Student: This site poses a mixed chemical problem. Part of the target's surface is greasy, with Met191, Phe192, Phe197, Phe200 and Val201 close together, while the loops beside it carry positive charge on Arg19, Arg41, Lys90 and Arg147. One binder has to suit both. The target is 3-oxoacyl-ACP reductase from Hyphomicrobiales, an enzyme family of fatty acid synthesis, and the binder is a nanobody. Residues are numbered straight along each chain, not by an antibody scheme.

Target sequence: MDSASSFNNKVVLITGAARGIGKATAIEFAKNNAKVIAVSRTKNDLLELQSQFPKNIEVWNFDITGDEFFAKMESLDRLDICINNAGVNKPKLIEDVDDATLDLMLDLNIRATFRTSKIAVKLMKKINQGVIINVTSQMGHVGSPSRTVYCLTKHAVEGLTKALAVEVAPSNIRVCSIAPTFADTPMTKPMFKDENFKNFVYGMIPMQKLVDVQDIVDGILYLCSPKAKMITGTSLLIDGGWTAH

Starting nanobody: QVQLVESGGGLVQAGDSLRLSCAASGRVFGLIGEGWFRQALGKEREFVAVIDWKDGKTYYTDSVKGRFTISRDNAKNTVYLQMNSLKPEDTAVYYCARLAWDDEYDSPLRKLRIYWGQGTQVTVSS

Folding the sequences together gives this model.
Amino acid sequence: MDSASSFNNKVVLITGAARGIGKATAIEFAKNNAKVIAVSRTKNDLLELQSQFPKNIEVWNFDITGDEFFAKMESLDRLDICINNAGVNKPKLIEDVDDATLDLMLDLNIRATFRTSKIAVKLMKKINQGVIINVTSQMGHVGSPSRTVYCLTKHAVEGLTKALAVEVAPSNIRVCSIAPTFADTPMTKPMFKDENFKNFVYGMIPMQKLVDVQDIVDGILYLCSPKAKMITGTSLLIDGGWTAH
Amino acid sequence: QVQLVESGGGLVQAGDSLRLSCAASGRVFGLIGEGWFRQALGKEREFVAVIDWKDGKTYYTDSVKGRFTISRDNAKNTVYLQMNSLKPEDTAVYYCARLAWDDEYDSPLRKLRIYWGQGTQVTVSS
């Protein structure tokens, strides 16, 4: 409710904006009168998103690891909020990770995030304000079998979040991460209506219910709002208590 | 690459017992449990039993409690369903399943992934 006026005319750049958390975040900022730059490699998904908010959403069809994206980002007059949401996970045991898979995940999850943040800081220093949100993962805080590269990259972005936040705080720039984990299950199927099966499935989640995409989006908007003005360098876990136990 | 092969189905009389076996091959990362589901003709697939991978705790749908027992032999990578006091309403195709938390390709989302076997028919006549 209060966020509608908090984001009026703010310029918000979101990577990975064609689906999932990125898309839902773009929609919510647009509903709050922000000027949203939605970045993705999937042009058709971006055009569908833009058609819903033609006055608020500008689409950028780019590979965020490419120099063309960074050059266009450098050309912006201002940037108020940068959401680093793009990323990739290719689960493999460590002995099965080939160099191409390793390089892909390092390039997209770490290098692109770093380069995007570097340009965002340059733009935000010009106006002495800004917020950078790094969408990480529960895997930025814990380990998991077959996720060695993914955990590595998400932990690295948690480290970047802390270091950058301390460095740019004098310029009135806040840097936080949001670390979601949730179960996406087909809850309408009869098997998920069985209370004994539900008790098994939810046993790993202390709150005993699924985190949904909107829970994550609400966290992102809060961290970007003036109400979070003293929050920087921290990670907001949104996982129903999964990571804490 | 994950393969689940059920065996032990068949036609039996009400009150009889059957033991279903499920031999698993291939790796499942993030495994949380192994279990049995069933699908009667014209109906949706429903939960029967599951054994928690971590602590071995078992869960059953109410209609089979006290009659069915799920167990696991780690050496054989095989899960069993001992079905006692079978009733005509137990007639179904029984599916072995492995359940895991899995990650999405381009998102920090996790979802429940269910790997299914091919199914084995159990028919209980009165």

Tutor: One caution first: every structure and binding effect we discuss is a computed estimate, and only experiments could confirm it. Each variant is compared with the working design, which changes only when a variant is predicted to beat it.

Student: Categorise Phe29 to Val in CDR1 with Leu112 to Ile in CDR3: affinity-enhancing, affinity-reducing, or affinity-neutral?

Tutor: Affinity-neutral by prediction, so neither substitution is carried forward. Phe29 rests on the target's Ser146, whereas Val29 touches Pro91 instead. Leu112 meets the target's Thr185 and Phe192; Ile112 keeps both and adds Val201, though the binder's Trp101 gives up that same valine. Perhaps little changes because each swap trades one hydrophobic side chain for another.

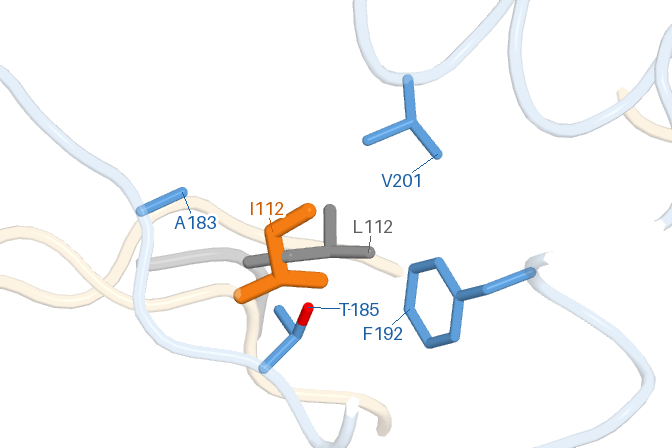
Leu112 to Ile, with the old side chain gray, the new one orange and the target's residues, including Thr185, Phe192 and Val201, in blue. The close-ups each come from a single predicted structure, whose polar contacts are dashed; a bond that most other predictions lack is treated as absent in the text.

Student: Is Phe29 to Tyr, together with Lys111 to Ser in CDR3, expected to be affinity-enhancing or affinity-reducing?

Tutor: Expected to be enhancing, and both substitutions join the working design. Tyr29 keeps Ser146 and also reaches the target's Pro91 and Lys92. Lys111 leaned on the target's Asp184, while Ser111 only grazes Phe182, Ala183 and Thr185. Nearby, the backbone of the binder's Asp103 gains a hydrogen bond to the target's Asn89. A tyrosine, both aromatic and polar, plausibly suits this mixed patch, but the two changes came together, so neither can claim the gain.

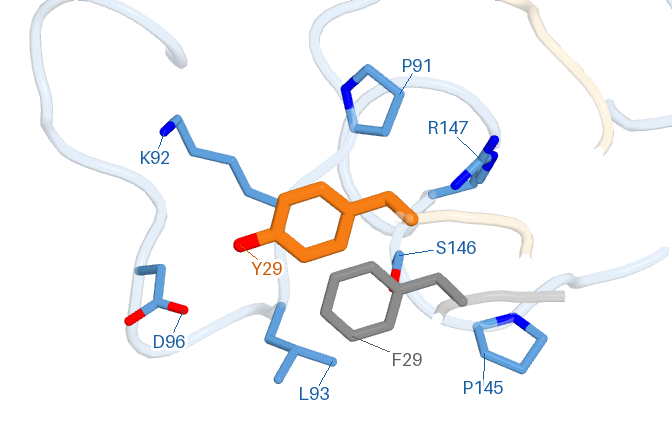
Phe29 to Tyr, near the target's Pro91, Lys92 and Ser146.

Student: We are deciding which designs to keep. Should the variant with Glu104 to Met and Leu109 to Val, both in CDR3, bind worse than the working design?

Tutor: Yes, it is predicted to be worse, so the working design stands. Glu104 touches the target's Pro91, but Met104 finds no lasting contact. Leu109 sits on Ala183, and Val109 shifts to Ile21. The Asp103 backbone also loses its hydrogen bond to the target's Asn89. Valine's smaller side chain may fill the space less well, though the pairing hides which substitution matters more.

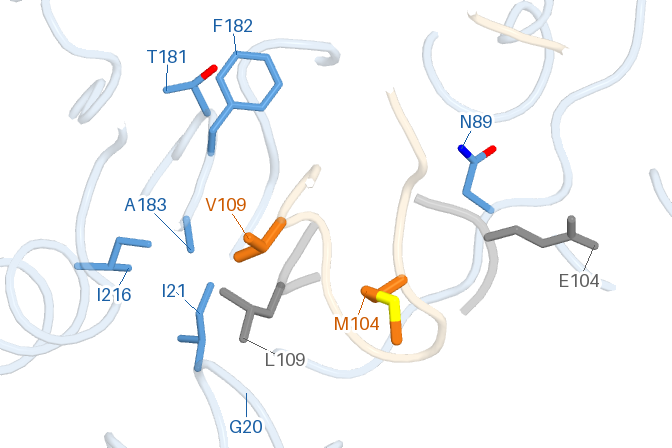
Glu104 to Met and Leu109 to Val, near the target's Ile21, Asn89 and Ala183.

Student: Classify the effect on binding of Asp52 to Met in CDR2 with Ile114 to His in CDR3: increased, decreased, or unchanged?

Tutor: Decreased, by a large margin in the prediction, and neither is kept. In the working design Asp52 lies against the target's Phe200, and Ile114 against Thr188 and Met191. The variant gives no reliable modelled pose, so there are no new contacts to compare. One likely problem is polar histidine replacing a greasy side chain beside Met191, but the share due to Met52 is unknown.

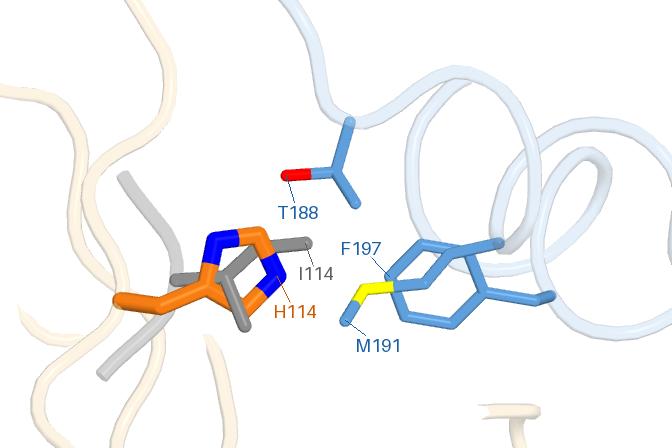
Ile114 to His, near the target's Thr188, Met191 and Phe197.

Student: How would you categorise Arg110 to Phe with Ile114 to Tyr, both in CDR3: enhancing, reducing or neutral?

Tutor: Affinity-reducing, according to the prediction, so both are dropped. Arg110 hydrogen-bonds to the target's Ser137 and Gln138 and to the backbone of Pro180. Phe110 loses all of that, keeping only its contact with Phe182 and a backbone-to-backbone hydrogen bond with Ala183. Tyr114 stays on Met191 but exchanges Thr188 for Phe197. Tyrosine may simply be too bulky where isoleucine sat. The contacts alone don't show whether the lost arginine bonds matter.

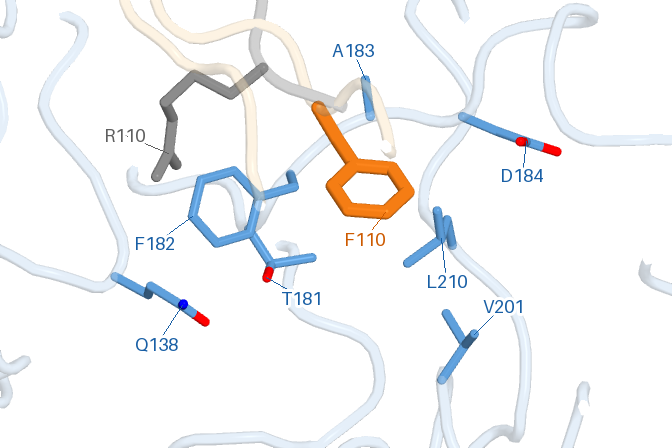
Arg110 to Phe, near the target's Gln138, Phe182 and Ala183.

Student: Is Leu112 to Ala, combined with Ile114 to Leu, expected to enhance affinity or reduce it?

Tutor: Expected to reduce it, and severely; the working design is unchanged. There, Leu112 touches the target's Thr188, Phe192 and Val201, while Ile114 touches Thr188 and Met191. Again no trustworthy pose emerges for the variant. Alanine is much smaller than leucine and probably leaves greasy surface uncovered, but Leu114 could share the blame.

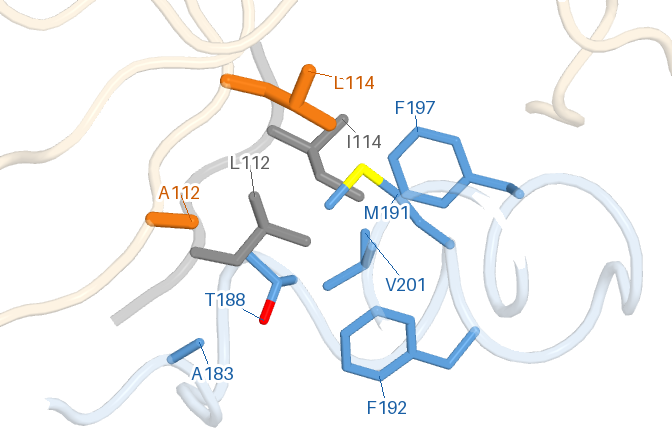
Leu112 to Ala and Ile114 to Leu, near the target's Thr188, Met191, Phe192 and Val201.

Student: Now Trp53 to Glu in CDR2 with Arg110 to Gly in CDR3. Should that variant bind worse than the working design?

Tutor: No, it is predicted to bind better, and both substitutions are carried forward. Position 53 has no lasting target contact before or after. Gly110 gives up every side-chain contact Arg110 had, yet keeps the backbone pairing with the target's Ala183. So those arginine bonds look dispensable. Elsewhere, Glu104 forms a salt bridge with the target's Lys90, but the weaker Phe110 variant had that too, so it cannot be the whole explanation. The contacts leave the gain largely unexplained.

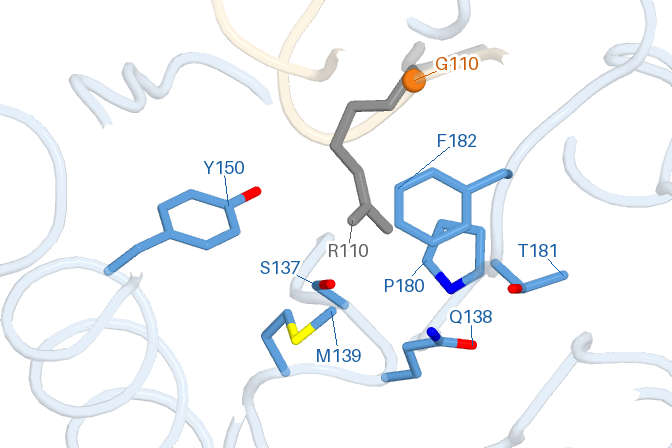
Arg110 to Gly, near the target's Ser137, Gln138, Pro180 and Phe182.

Student: Classify Tyr105 to Gly with Ser107 to Pro, both in CDR3: is binding increased, decreased, or unchanged?

Tutor: Increased, the prediction says, and both enter the working design. Tyr105 used its backbone to hydrogen-bond the target's Arg19; Gly105 instead pairs backbone to backbone with Asn89. Ser107 gives up Val88 and a hydrogen bond to Tyr150, and Pro107 rests on Arg19. Glu104 loses its salt bridge with Lys90, while the binder's Asp106 gains one with Arg41. That new pairing of opposite charges may help, though credit between the two substitutions can't be divided.

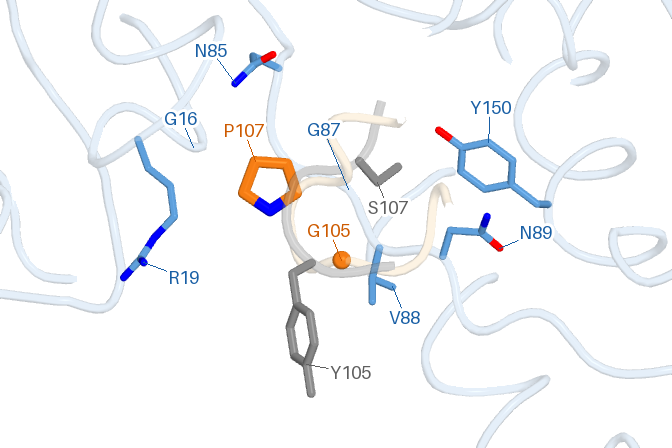
Tyr105 to Gly and Ser107 to Pro, near the target's Arg19, Val88, Asn89 and Tyr150.

Student: Categorise Gly33 to Phe in CDR1 with Tyr59 to Lys in CDR2.

Tutor: Strongly affinity-reducing in the prediction, so neither is kept. Gly33 only brushes the target's Phe200, and Tyr59 lies on Asn199 and Phe200. Phe33 and Lys59 both end up without lasting contact, and the whole modelled pose shifts: the binder's Ile32 and Asp52 leave Phe200, and Phe37 leaves Met191. Lysine lacks the aromatic ring that covered Phe200, a plausible cause, but bulky Phe33 may also have forced the shift.

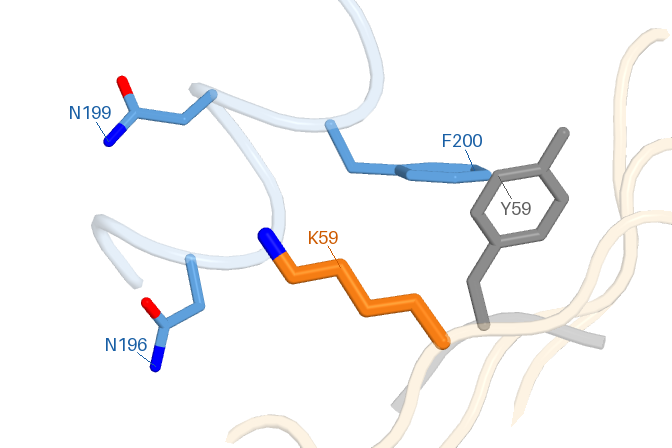
Tyr59 to Lys, near the target's Asn196, Asn199 and Phe200.

Student: Is Val50 to Ile in CDR2, with Leu112 to Phe in CDR3, expected to be enhancing or reducing?

Tutor: Expected to be neither, so the working design stays as it is. Val50 touches the target's Phe200, and Ile50 adds Phe197. Leu112, now touching only Val201, becomes a phenylalanine that also meets Thr188, Phe192 and Phe197. Against that, the binder's Asp103 loses its contact with Arg147. Both replacements remain hydrophobic, which may be why they are tolerated; extra contacts needn't mean stronger predicted binding.

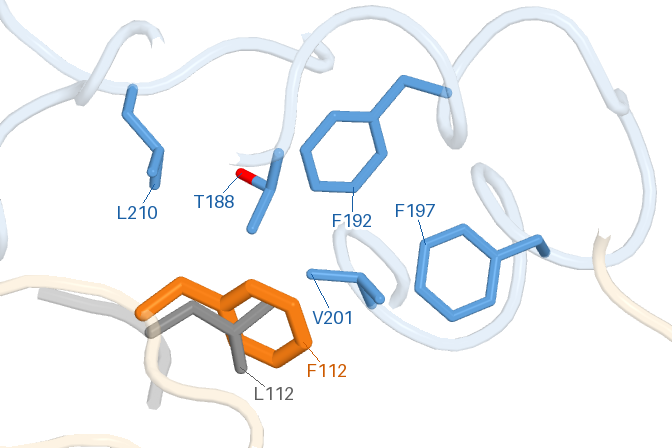
Leu112 to Phe, near the target's Thr188, Phe192, Phe197 and Val201.

Student: Would you expect the variant with Tyr59 to Met and Gly105 to Ser to bind worse than the working design?

Tutor: Yes, worse by prediction, and both are set aside. Met59 leaves the target's Asn199 and Phe200 for Asn196. Ser105 loses the backbone pairing with Asn89 and merely skims that loop. The binder's Lys65 also loses its hydrogen bond to Asn196. Methionine is greasy but not aromatic, which may make it a poor stand-in for tyrosine, though Ser105 could be responsible too.

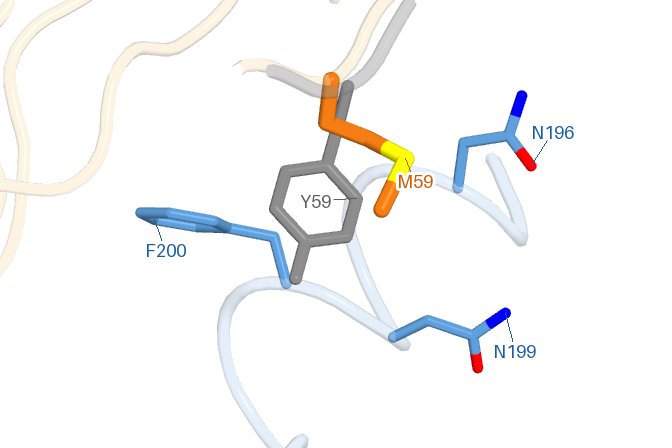
Tyr59 to Met, near the target's Asn196, Asn199 and Phe200.

Student: Classify the effect of Asp106 to Gln with Gly110 to Ser, both in CDR3.

Tutor: Decreased, and by a lot in the prediction; neither is adopted. Asp106 forms a salt bridge with the target's Arg41 and touches Val88. Gln106 makes only faint contact with Arg19 and Gly87. Ser110 keeps the backbone pairing with Ala183 and even adds Phe182. The likelier culprit is glutamine, which has no charge to offer Arg41, but that remains an inference.

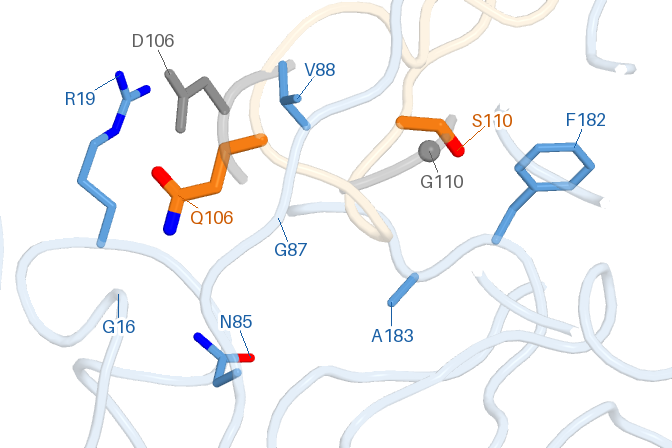
Asp106 to Gln and Gly110 to Ser, near the target's Arg19, Val88, Phe182 and Ala183.

Student: Categorise Tyr29 to Asp in CDR1 with Val50 to Lys in CDR2.

Tutor: Affinity-reducing, with a large predicted loss, so both are rejected. Asp29 hydrogen-bonds to the target's Ser146 but abandons Pro91 and Lys92. Lys50 hydrogen-bonds to the backbone of Asn199, Phe200 and Tyr202, yet the pose shifts, and the binder's Ile32 leaves Phe200 while Phe37 leaves Met191. Placing a charged lysine in a greasy area probably costs more than its new bonds return, though Asp29 may contribute.

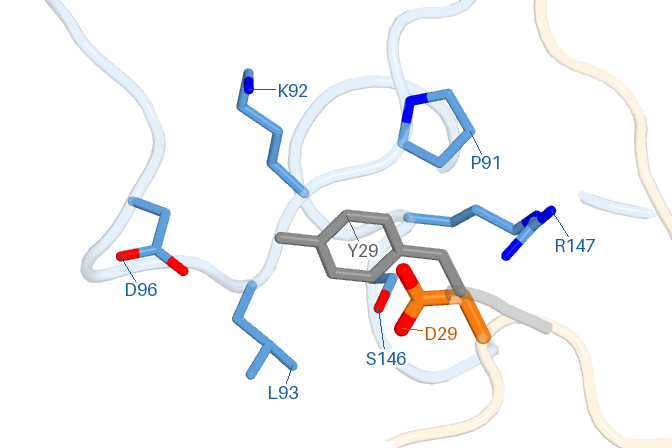
Tyr29 to Asp, near the target's Pro91, Lys92 and Ser146.

Student: And is Tyr59 to Arg, with Leu99 to Ser in CDR3, expected to enhance or reduce affinity?

Tutor: Expected to reduce it, again by a wide margin, so the working design holds. Tyr59 covers the target's Asn199 and Phe200, and Leu99 covers Phe197. The variant yields no dependable pose, so its own contacts can't be read. Both changes put polar groups where greasy ones met phenylalanines, a reasonable but unproven explanation.

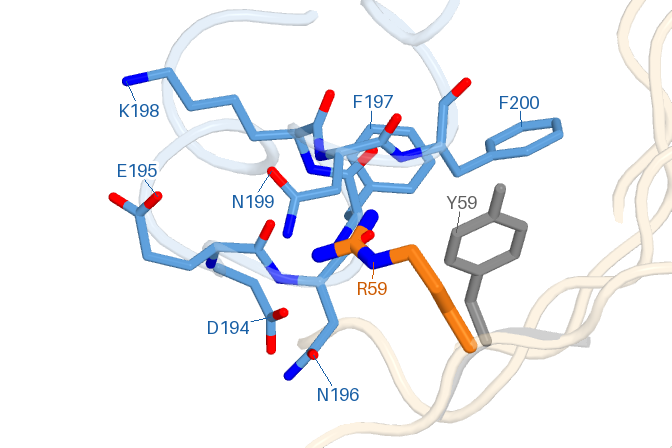
Tyr59 to Arg, laid onto the earlier design's pose, near the target's Asn196, Asn199 and Phe200.

Student: Which design comes out best overall?

Tutor: The one carrying Phe29 to Tyr, Trp53 to Glu, Tyr105 to Gly, Ser107 to Pro, Arg110 to Gly and Lys111 to Ser. It is predicted to bind far better than the start, with a confident modelled interface.

Final nanobody: QVQLVESGGGLVQAGDSLRLSCAASGRVYGLIGEGWFRQALGKEREFVAVIDEKDGKTYYTDSVKGRFTISRDNAKNTVYLQMNSLKPEDTAVYYCARLAWDDEGDPPLGSLRIYWGQGTQVTVSS

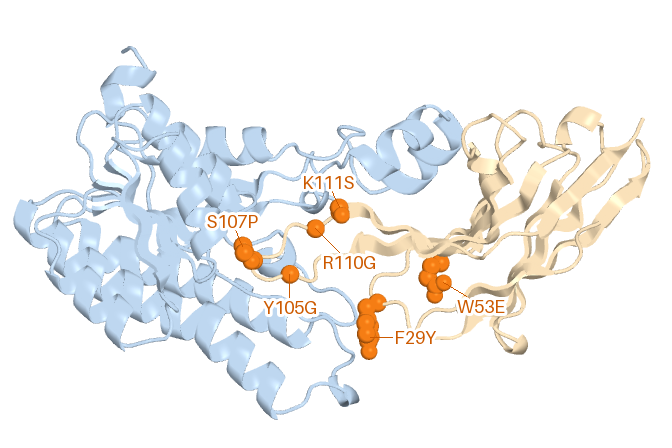
The whole final complex, target pale blue and binder pale orange, with the side chains that differ from the start as orange spheres.

Student: So what does this target want from a binder?

Tutor: The predictions favor a greasy core. Binder residues Ile32, Phe37, Val50, Leu99, Leu112 and Ile114 cover the target's Met191, Phe197, Phe200 and Val201. Positions 50 and 112 appear to accept other hydrophobic side chains of similar or larger size; lysine at 50 and alanine at 112 appeared only in much weaker variants. Keep Ile114, since histidine, tyrosine and leucine there all accompanied losses, though never alone.

Keep an aromatic at 59: lysine, methionine and arginine all came with losses, again always alongside another change. At 29, tyrosine looks best, valine is tolerable beside Ile112, and aspartate is doubtful.

Facing the positive loops, favor acids: Asp103 toward Arg147, though it was never varied, and Asp106 toward Arg41. At 105, glycine looks better than serine, with the backbone pairing to Asn89 as a possible reason. At 110, glycine did well, and the backbone pairing with Ala183 seems to matter more than any side chain. Above all, avoid putting charge into the greasy core, and don't judge a variant by how many contacts it gains.